The site on this target, a DinB family protein from Croceimicrobium, posed a mixed chemical problem. Nonpolar side chains lay among histidines, lysines and arginines, spread over helices, short strands and proline-bearing loops. A binder had to cover the greasy surface while accommodating the polar groups around it. All structures and binding outcomes described here were computed, and none came from an assay.

Target sequence: MNRAEILDKLSAQHQDLMAYLSKLDDDQIHQQKEGKWSALQNMDHLLKSIQVVNPAVRKPGFLLRQAFGRPNREARSYEGLVQRYQERLQGAEAKAPKQYEAADSRQLNRQDVLKEYDQEVQRLLQYLGKVKEAKLDRTLLPHPLLGKLLMRELFYFMHYHTIHHWEAIKKSVA

Starting design, a 67-residue minibinder: SEEFIEEVFEEFLKRFGLEPPNSPEERERQRNLRETLVLFASINGFDPDDLKAAVDDFAGWVQLFLQ

Co-folded model of the target and the binder:
């Protein structure tokens, strides 16, 4: 996918997710099954993830190349990145260190989490709307599970990561 | 500093029970984690006087991408 296609895909996903969440009442958005996150805890997690991504992708390309090197391959397809993530997640969950729990769902403020998430997604989309196509293929960012990604692949990851947690949200309210 | 970053990484490995790597997969995993720490440090910085907080913050960031 080119920059414009990625932008459209992320924008449409965001509008659909926000519409879905707006229909949940407070009992639903805090509902938890044993050992699983609530919808709001999943959203707080997505918020914290994008808060890391926004400053990362904005770093000058030459500084990223100095720190992480230059790409020696082309970007994977969207489907190829998703498959790689799913394979690594399957193995890594058995061996990954587990951080102690997310904040209690009822300690999270629904309005603050969703407003901040919307703001961070809009910030990401604004950057993606002006970034040069070449930067998507000429810069690397490290991922703790996937290794060094081309910036294009990081945006693919951001789209699928939202799907992954949205599926968990649907299960939490089911 | 690079010295403090190495100290954070060594303490992270110790606290989370990550033994010295004995397979290509574990060597790759620990290399990915080390590079992730470099990015984390460049974005968030550290208090060089509080190793425990730095390790806790890094561990939290890693979890954002393993879930």
């Amino acid at each position: 996918m080119n920059r414009a296609e990625i932008l459209d895909k992320l924008s449409a996903q965001h509008q659909d997710l926000m519409a879905y969440l707006s229909k949940l009442d407070d009992d639903q958005i805090h509902q938890q099954k044993e050992g699983k996150w609530s919808a709001l805890q999943n959203m707080d997690h997505l918020l914290k993830s994008i808060q890391v991504v926004n400053p990362a992708v904005r770093k000058p390309g030459f500084l990223l190349r100095q720190a992480f090197g230059r790409p020696n391959r082309e970007a994977r397809s969207y489907e190829g990145l998703v498959q790689r993530y799913q394979e690594r997640l399957q193995g890594a969950e058995a061996k990954a260190p587990k951080q102690y729990e997310a904040a209690d769902s009822r300690q999270l403020n629904r309005q603050d989490v969703l407003k901040e998430y919307d703001q961070e997604v809009q910030r990401l989309l604004q950057y993606l709307g002006k970034v040069k196509e070449a930067k998507l293929d000429r810069t690397l960012l490290p991922h703790p599970l996937l290794g060094k990604l081309l910036m294009r692949e990081l945006f693919y990851f951001m789209h699928y990561h939202t799907i992954h947690h949205w599926e968990a949200i649907k299960k939490s309210v089911a | 500093s690079e010295e403090f970053i190495e100290e954070v990484f060594e303490e992270f490995l110790k606290r989370f029970g990550l033994e010295p790597p004995n397979s290509p997969e574990e060597r790759e995993r620990q290399r990915n984690l080390r590079e992730t720490l470099v990015l984390f440090a460049s974005i968030n910085g550290f208090d060089p006087d509080d190793l425990k907080a730095a390790v806790d913050d890094f561990a939290g960031w890693v979890q954002l991408f393993l879930q």

The binder engaged the target mainly through its second and third helices. From the second, Leu39 and Ile43 lay against the target's Ala56 and its neighbors, while Glu28 and Glu35 paired with basic residues. From the third, Phe65 reached between the target's Val52 and its His143–Pro144 loop. The starting design served as the current lead until a variant outranked it.

The first round tested Leu39Phe, after which the binder showed a large loss in predicted affinity. Leu39, in the second helix, had nestled among the target's Ala56, Phe68, Leu141 and Pro142. The phenylalanine variant could not be placed reliably on the target, so its contacts were unknown. A rigid ring may have been too bulky for a space that suited leucine. The mutation was dropped.

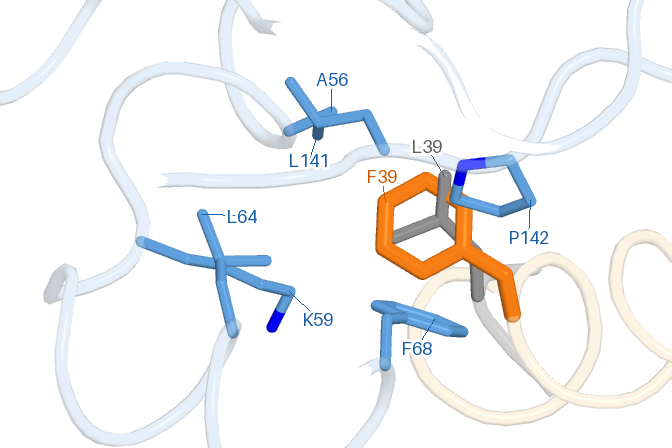
Leu39Phe beside target Ala56, Phe68, Leu141 and Pro142, with the old side chain gray, the new one orange and target residues blue. Dashes in these pictures mark polar contacts in a single prediction; a bond that most other predictions lack is treated as absent in the text.

When Glu35Asp and Ser42Ile were introduced together into the second helix, predicted binding improved. Ser42 had offered only a backbone hydrogen bond to the target's Lys59, whereas isoleucine rested against both Lys59 and Phe68. The shorter Asp35 stayed on target Pro142 but lost its contact and salt bridge with Lys148, and binder Leu64 and Phe65 also shed some contacts. Added nonpolar burial at position 42 was a plausible source of the gain, though neither mutation was tested alone. The double mutant became the current lead.

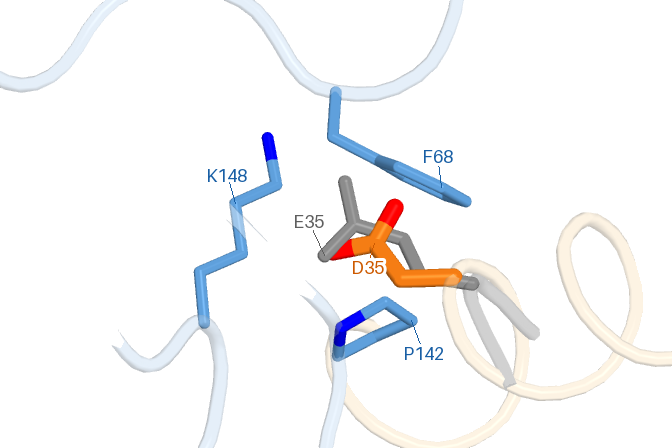
Glu35Asp with target Phe68, Pro142 and Lys148.

In silico, the affinity of the Arg29Lys and Gln63Thr variant was on par with the current lead. In the second helix, Arg29 had hydrogen-bonded to the backbone of target Lys95, while lysine only grazed Gly91 and Pro144. In the third, Thr63 lay on target Ala96 instead of Tyr100. That tyrosine gained hydrogen bonds from binder Arg15 and Asp56, which perhaps offset the losses. Neither mutation was kept.

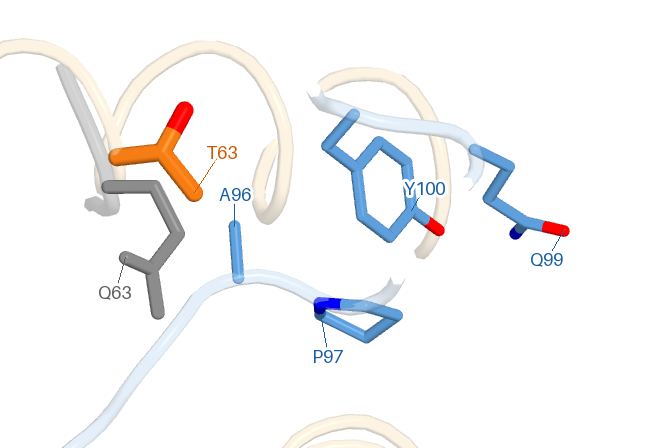
Gln63Thr with target Ala96, Pro97, Gln99 and Tyr100.

The sequence containing Leu64Arg was predicted to bind with essentially unchanged tightness. Like leucine, arginine lay along target Lys48 from the third helix, and its backbone made a hydrogen bond to His45. Its long aliphatic stem could apparently stand in for leucine despite the nearby positive charge. Elsewhere, binder Val62 and Leu66 reached target Pro144, while Phe16, Leu39 and Phe65 lost some packing. Leucine was retained.

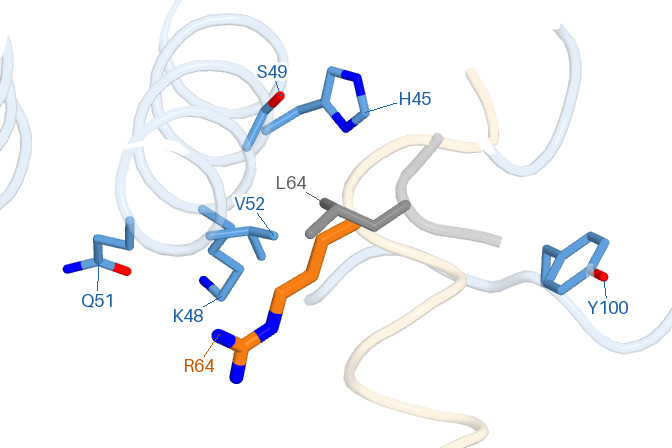
Leu64Arg with target His45, Lys48, Ser49, Val52 and Tyr100.

As for Leu64Tyr, modelled binding stayed where it was. The ring took over leucine's contact with target Lys48. Binder Leu66 gained target Pro144, while Leu39 lost Leu141 and Phe65 lost His143. Together with the arginine result, this suggested room at position 64 for quite different large side chains. The current lead was unchanged.

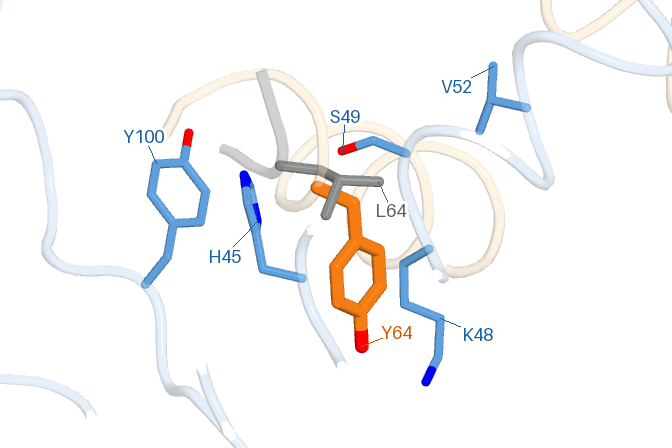
Leu64Tyr with target His45, Lys48, Ser49, Val52 and Tyr100.

After Thr36Ser, the binder showed parity with the current lead in computed affinity. Both residues touched target Pro144 from the second helix, so threonine's extra methyl group seemed dispensable. A new backbone hydrogen bond from binder Gln67 to target Tyr85 brought no evident advantage, and threonine stayed.

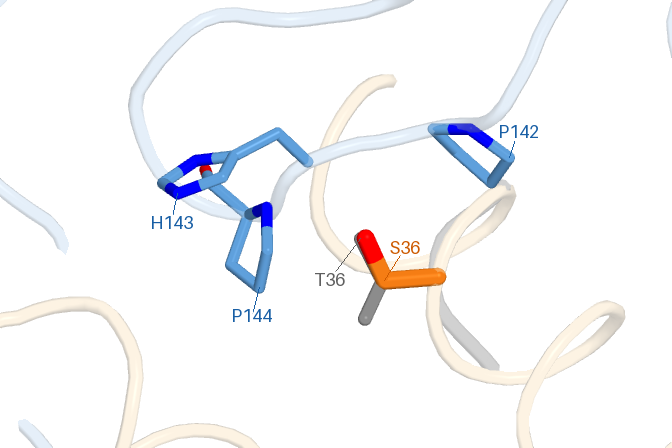
Thr36Ser with target Pro142, His143 and Pro144.

When Gln63Gly was introduced, predicted binding held steady. Glutamine had leaned on target Tyr100, which glycine scarcely reached. Binder Leu64 moved onto that ring, however, and Asp35 formed a salt bridge with target Lys148. These adjustments may have covered for the missing side chain. The mutation was not adopted.

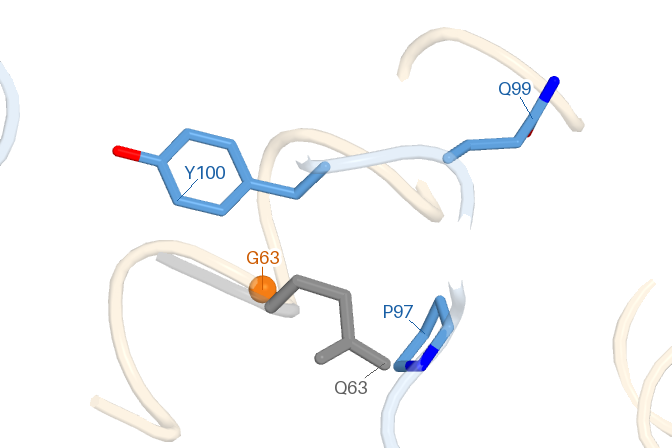
Gln63Gly with target Pro97, Gln99 and Tyr100.

The computed affinity of the Glu28Arg variant matched that of the current lead. Glu28, in the second helix, had formed salt bridges with the target's Arg84 and Arg88. Arginine lay against Arg88 despite their like charges and found a new partner in target Glu93. Binder Asp35 also paired with Lys148, and the Leu64 backbone bonded to Ser49. With both charges available nearby, this part of the target seemed able to accept either sign. Glutamate remained.

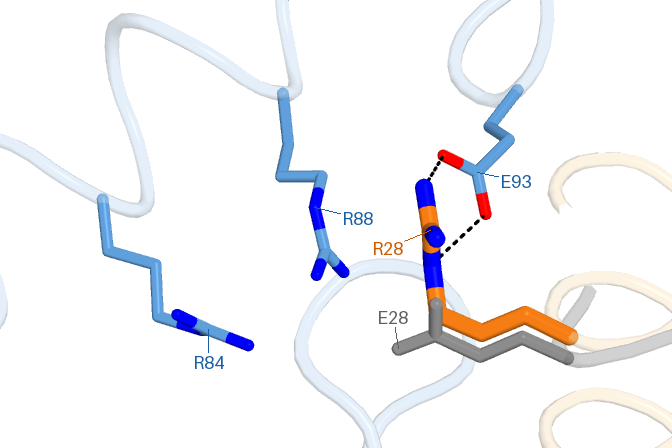
Glu28Arg with target Arg84, Arg88 and Glu93.

The sequence containing Asn32Ser and Phe65Val bound more loosely in the prediction. Asn32, in the second helix, had sat against target Pro144 and Gly147, which serine merely brushed. Phe65 had spanned target Val52, His143 and Pro144, but valine reached only the proline. Binder Gln67 also lost its backbone hydrogen bond to His164. Both smaller side chains probably left the target's loop less well covered, although their shares of the loss could not be separated. Both were discarded.

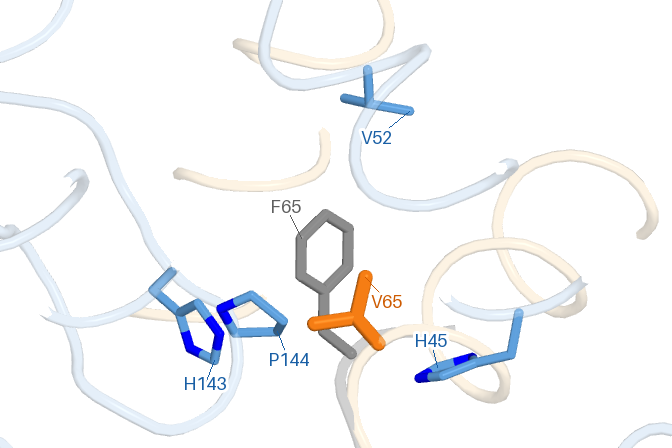
Phe65Val with target His45, Val52, His143 and Pro144.

With Arg29Trp, predicted binding remained level. The arginine's hydrogen bond to the backbone of target Lys95 gave way to tryptophan packing against the same residue. As in the earlier lysine variant, that bond appeared expendable, and the larger ring offered no net benefit. Arginine was kept.

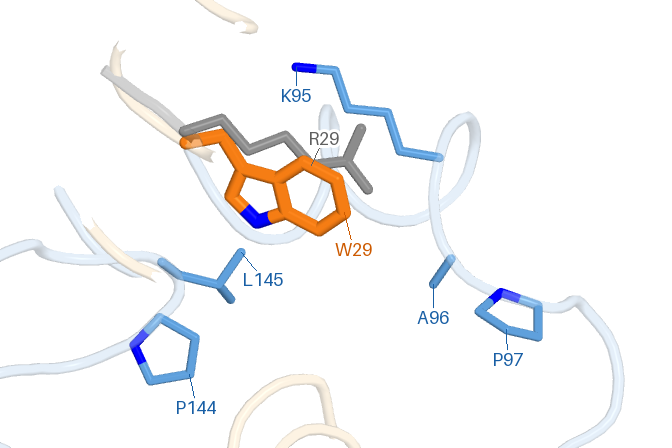
Arg29Trp with target Lys95, Ala96, Pro97, Pro144 and Leu145.

After Ile43Ala and Phe65Met, the binder lost predicted affinity relative to the current lead. Ala43, in the second helix, still touched target Pro55 and Ala56, though with less nonpolar surface to offer. Methionine kept His143 and Pro144 and reached Phe157, but let go of Val52. Binder Phe40 picked up that valine and Leu66 met Pro144, while Glu28 lost its salt bridge to Arg84. Reduced bulk at 43, loss of the flat ring at 65, or both could have been responsible. The pair was set aside.

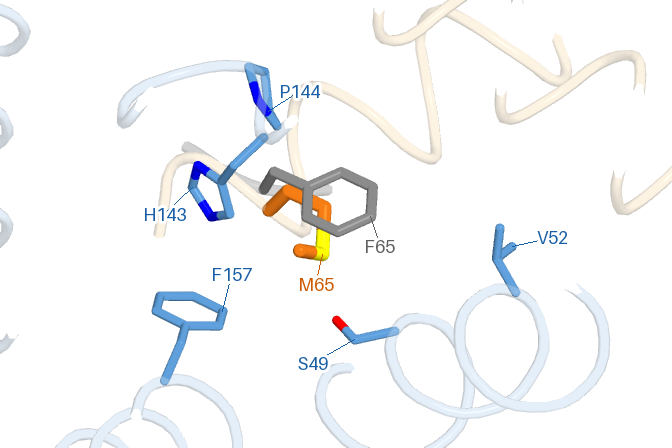
Phe65Met with target Ser49, Val52, His143, Pro144 and Phe157.

When Leu66Thr was introduced at the end of the third helix, modelled binding improved. Leucine had touched only target Leu145, while the compact, branched threonine met both Leu145 and Pro144. Binder Gln63 gained a hydrogen bond to the Tyr100 backbone, the Leu64 backbone bonded to Ser49, and Phe16 reached Gln99, although Gln67 lost its backbone bond to His165. The smaller residue may have let the helix end settle closer to the target. This variant, which also carried Asp35 and Ile42, became the current lead.

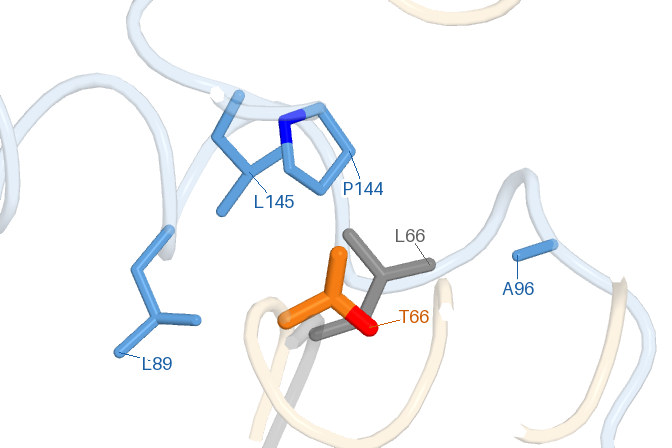
Leu66Thr with target Leu89, Ala96, Pro144 and Leu145.

Gln63Gly was then tried on this background, and its affinity in silico was on par with the current lead. Glycine gave up glutamine's hydrogen bonds to the backbone of target Pro97 and Tyr100, and kept only glancing contact with His45 and Tyr100. Binder Leu64 again moved onto the tyrosine, and Gln67 regained its bond to His165. Even a well-connected glutamine thus seemed replaceable, but it stayed.

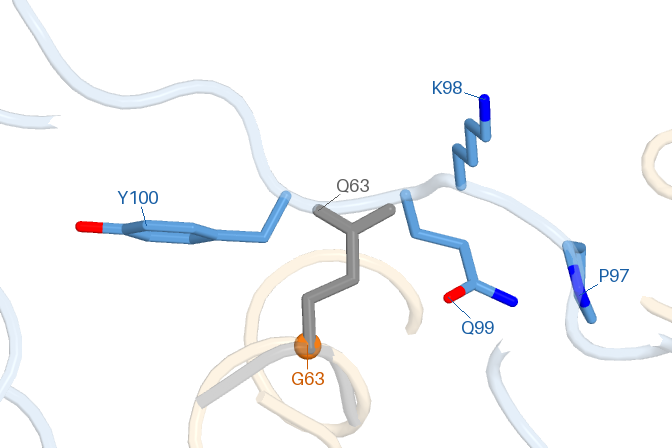
Gln63Gly with target Pro97, Lys98, Gln99 and Tyr100.

The sequence containing Leu37Val was predicted to bind more loosely. Neither residue at this second-helix position made lasting contact with the target, yet binder Phe65 lost its packing against target Ser49, Val53 and Phe157. The effect was presumably indirect. Valine is shorter and less favorable in helices than leucine, and it may have disturbed the fold that positioned the ring. The mutation was rejected.

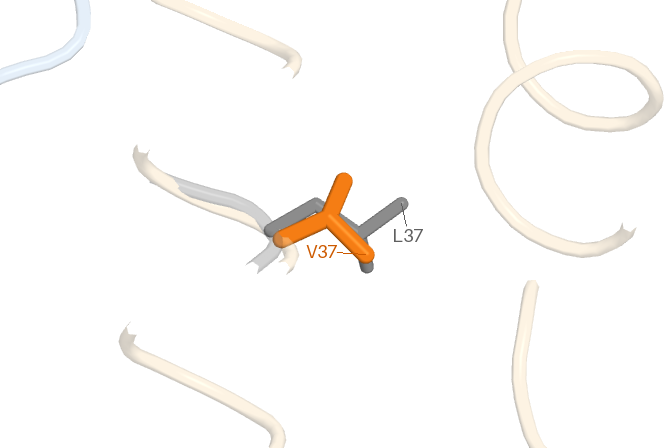
Leu37Val, with no target residue near enough to be drawn.

Turning to Asp56Glu and Leu64Ala, both in the third helix, predicted binding got worse. Neither acid at 56 engaged the target consistently. Ala64 still touched target Lys48 and Ser49 and kept the backbone hydrogen bond to His45, but lost the one to Ser49. Binder Gln63 lost its bond to Pro97, and Phe65 slipped off Ser49. Since arginine and tyrosine had been tolerated at 64, insufficient bulk was a reasonable explanation, though a contribution from Glu56 could not be excluded. Neither was carried forward.

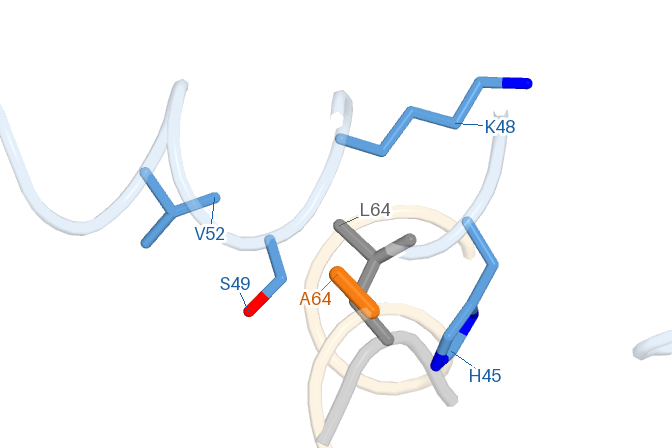
Leu64Ala with target His45, Lys48, Ser49 and Val52.

After Glu28Asp, the binder's expected affinity equalled that of the current lead. The shorter acid lost the salt bridge to target Arg88 and had no stable partner, while binder Ala59 gained contact with target Tyr100. Like the earlier charge reversal, this implied that the salt bridge added little, perhaps because water competed for it. Glutamate was retained.

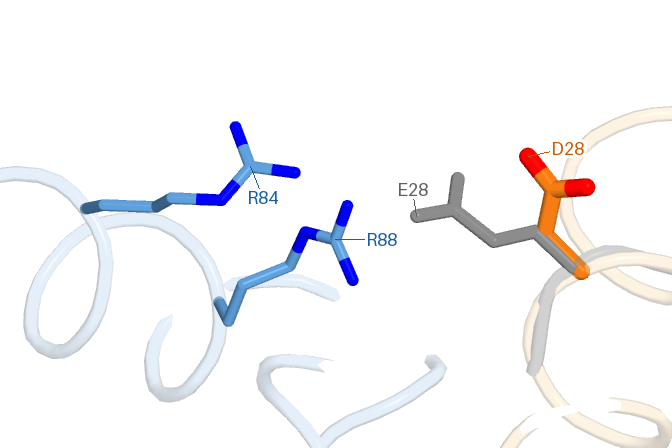
Glu28Asp with target Arg84 and Arg88.

The best design overall carried Glu35Asp, Ser42Ile and Leu66Thr. Its predicted binding was far better than that of the starting design, and its interface was modelled with confidence. In that model, binder Asp35 did form a salt bridge with target Lys148.

Final design: SEEFIEEVFEEFLKRFGLEPPNSPEERERQRNLRDTLVLFAIINGFDPDDLKAAVDDFAGWVQLFTQ

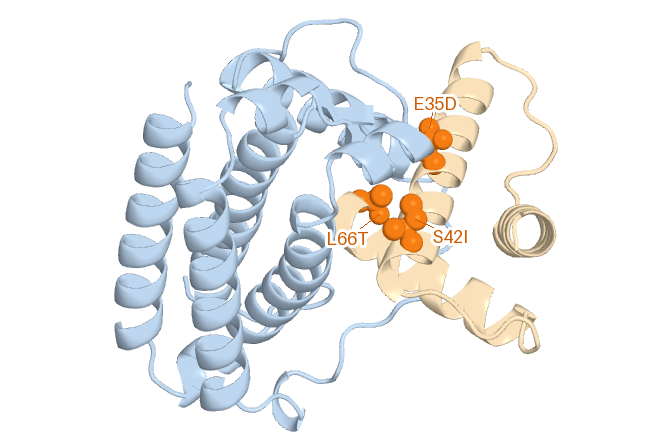
The whole final complex, with the target pale blue, the binder pale orange and side chains differing from the start shown as orange spheres.

Taken together, the predictions favored close nonpolar packing on two neighboring parts of the target. Around the target's Pro55, Ala56, Lys59 and Phe68, they favored branched aliphatic residues: leucine at binder position 39 and isoleucine at 42 and 43. Around the target's Val52 and Pro144 loop, they favored phenylalanine at 65, a compact threonine at 66 and asparagine at 32. A sizeable side chain at 64 suited target Lys48, and aspartate at 35 suited Pro142 and Lys148. The preferences at 39 and 66 came from single mutations, while those at 32, 35, 42, 43 and 65, and the case against alanine at 64, rested on paired ones.

Binder positions 28, 29, 36 and 63 tolerated the changes tried, even where salt bridges or hydrogen bonds were lost. The predictions argued against an aromatic ring at 39, against trimming the side chains at 32, 43, 64 and 65, and against valine at 37, where leucine seemed to support the interface without touching the target.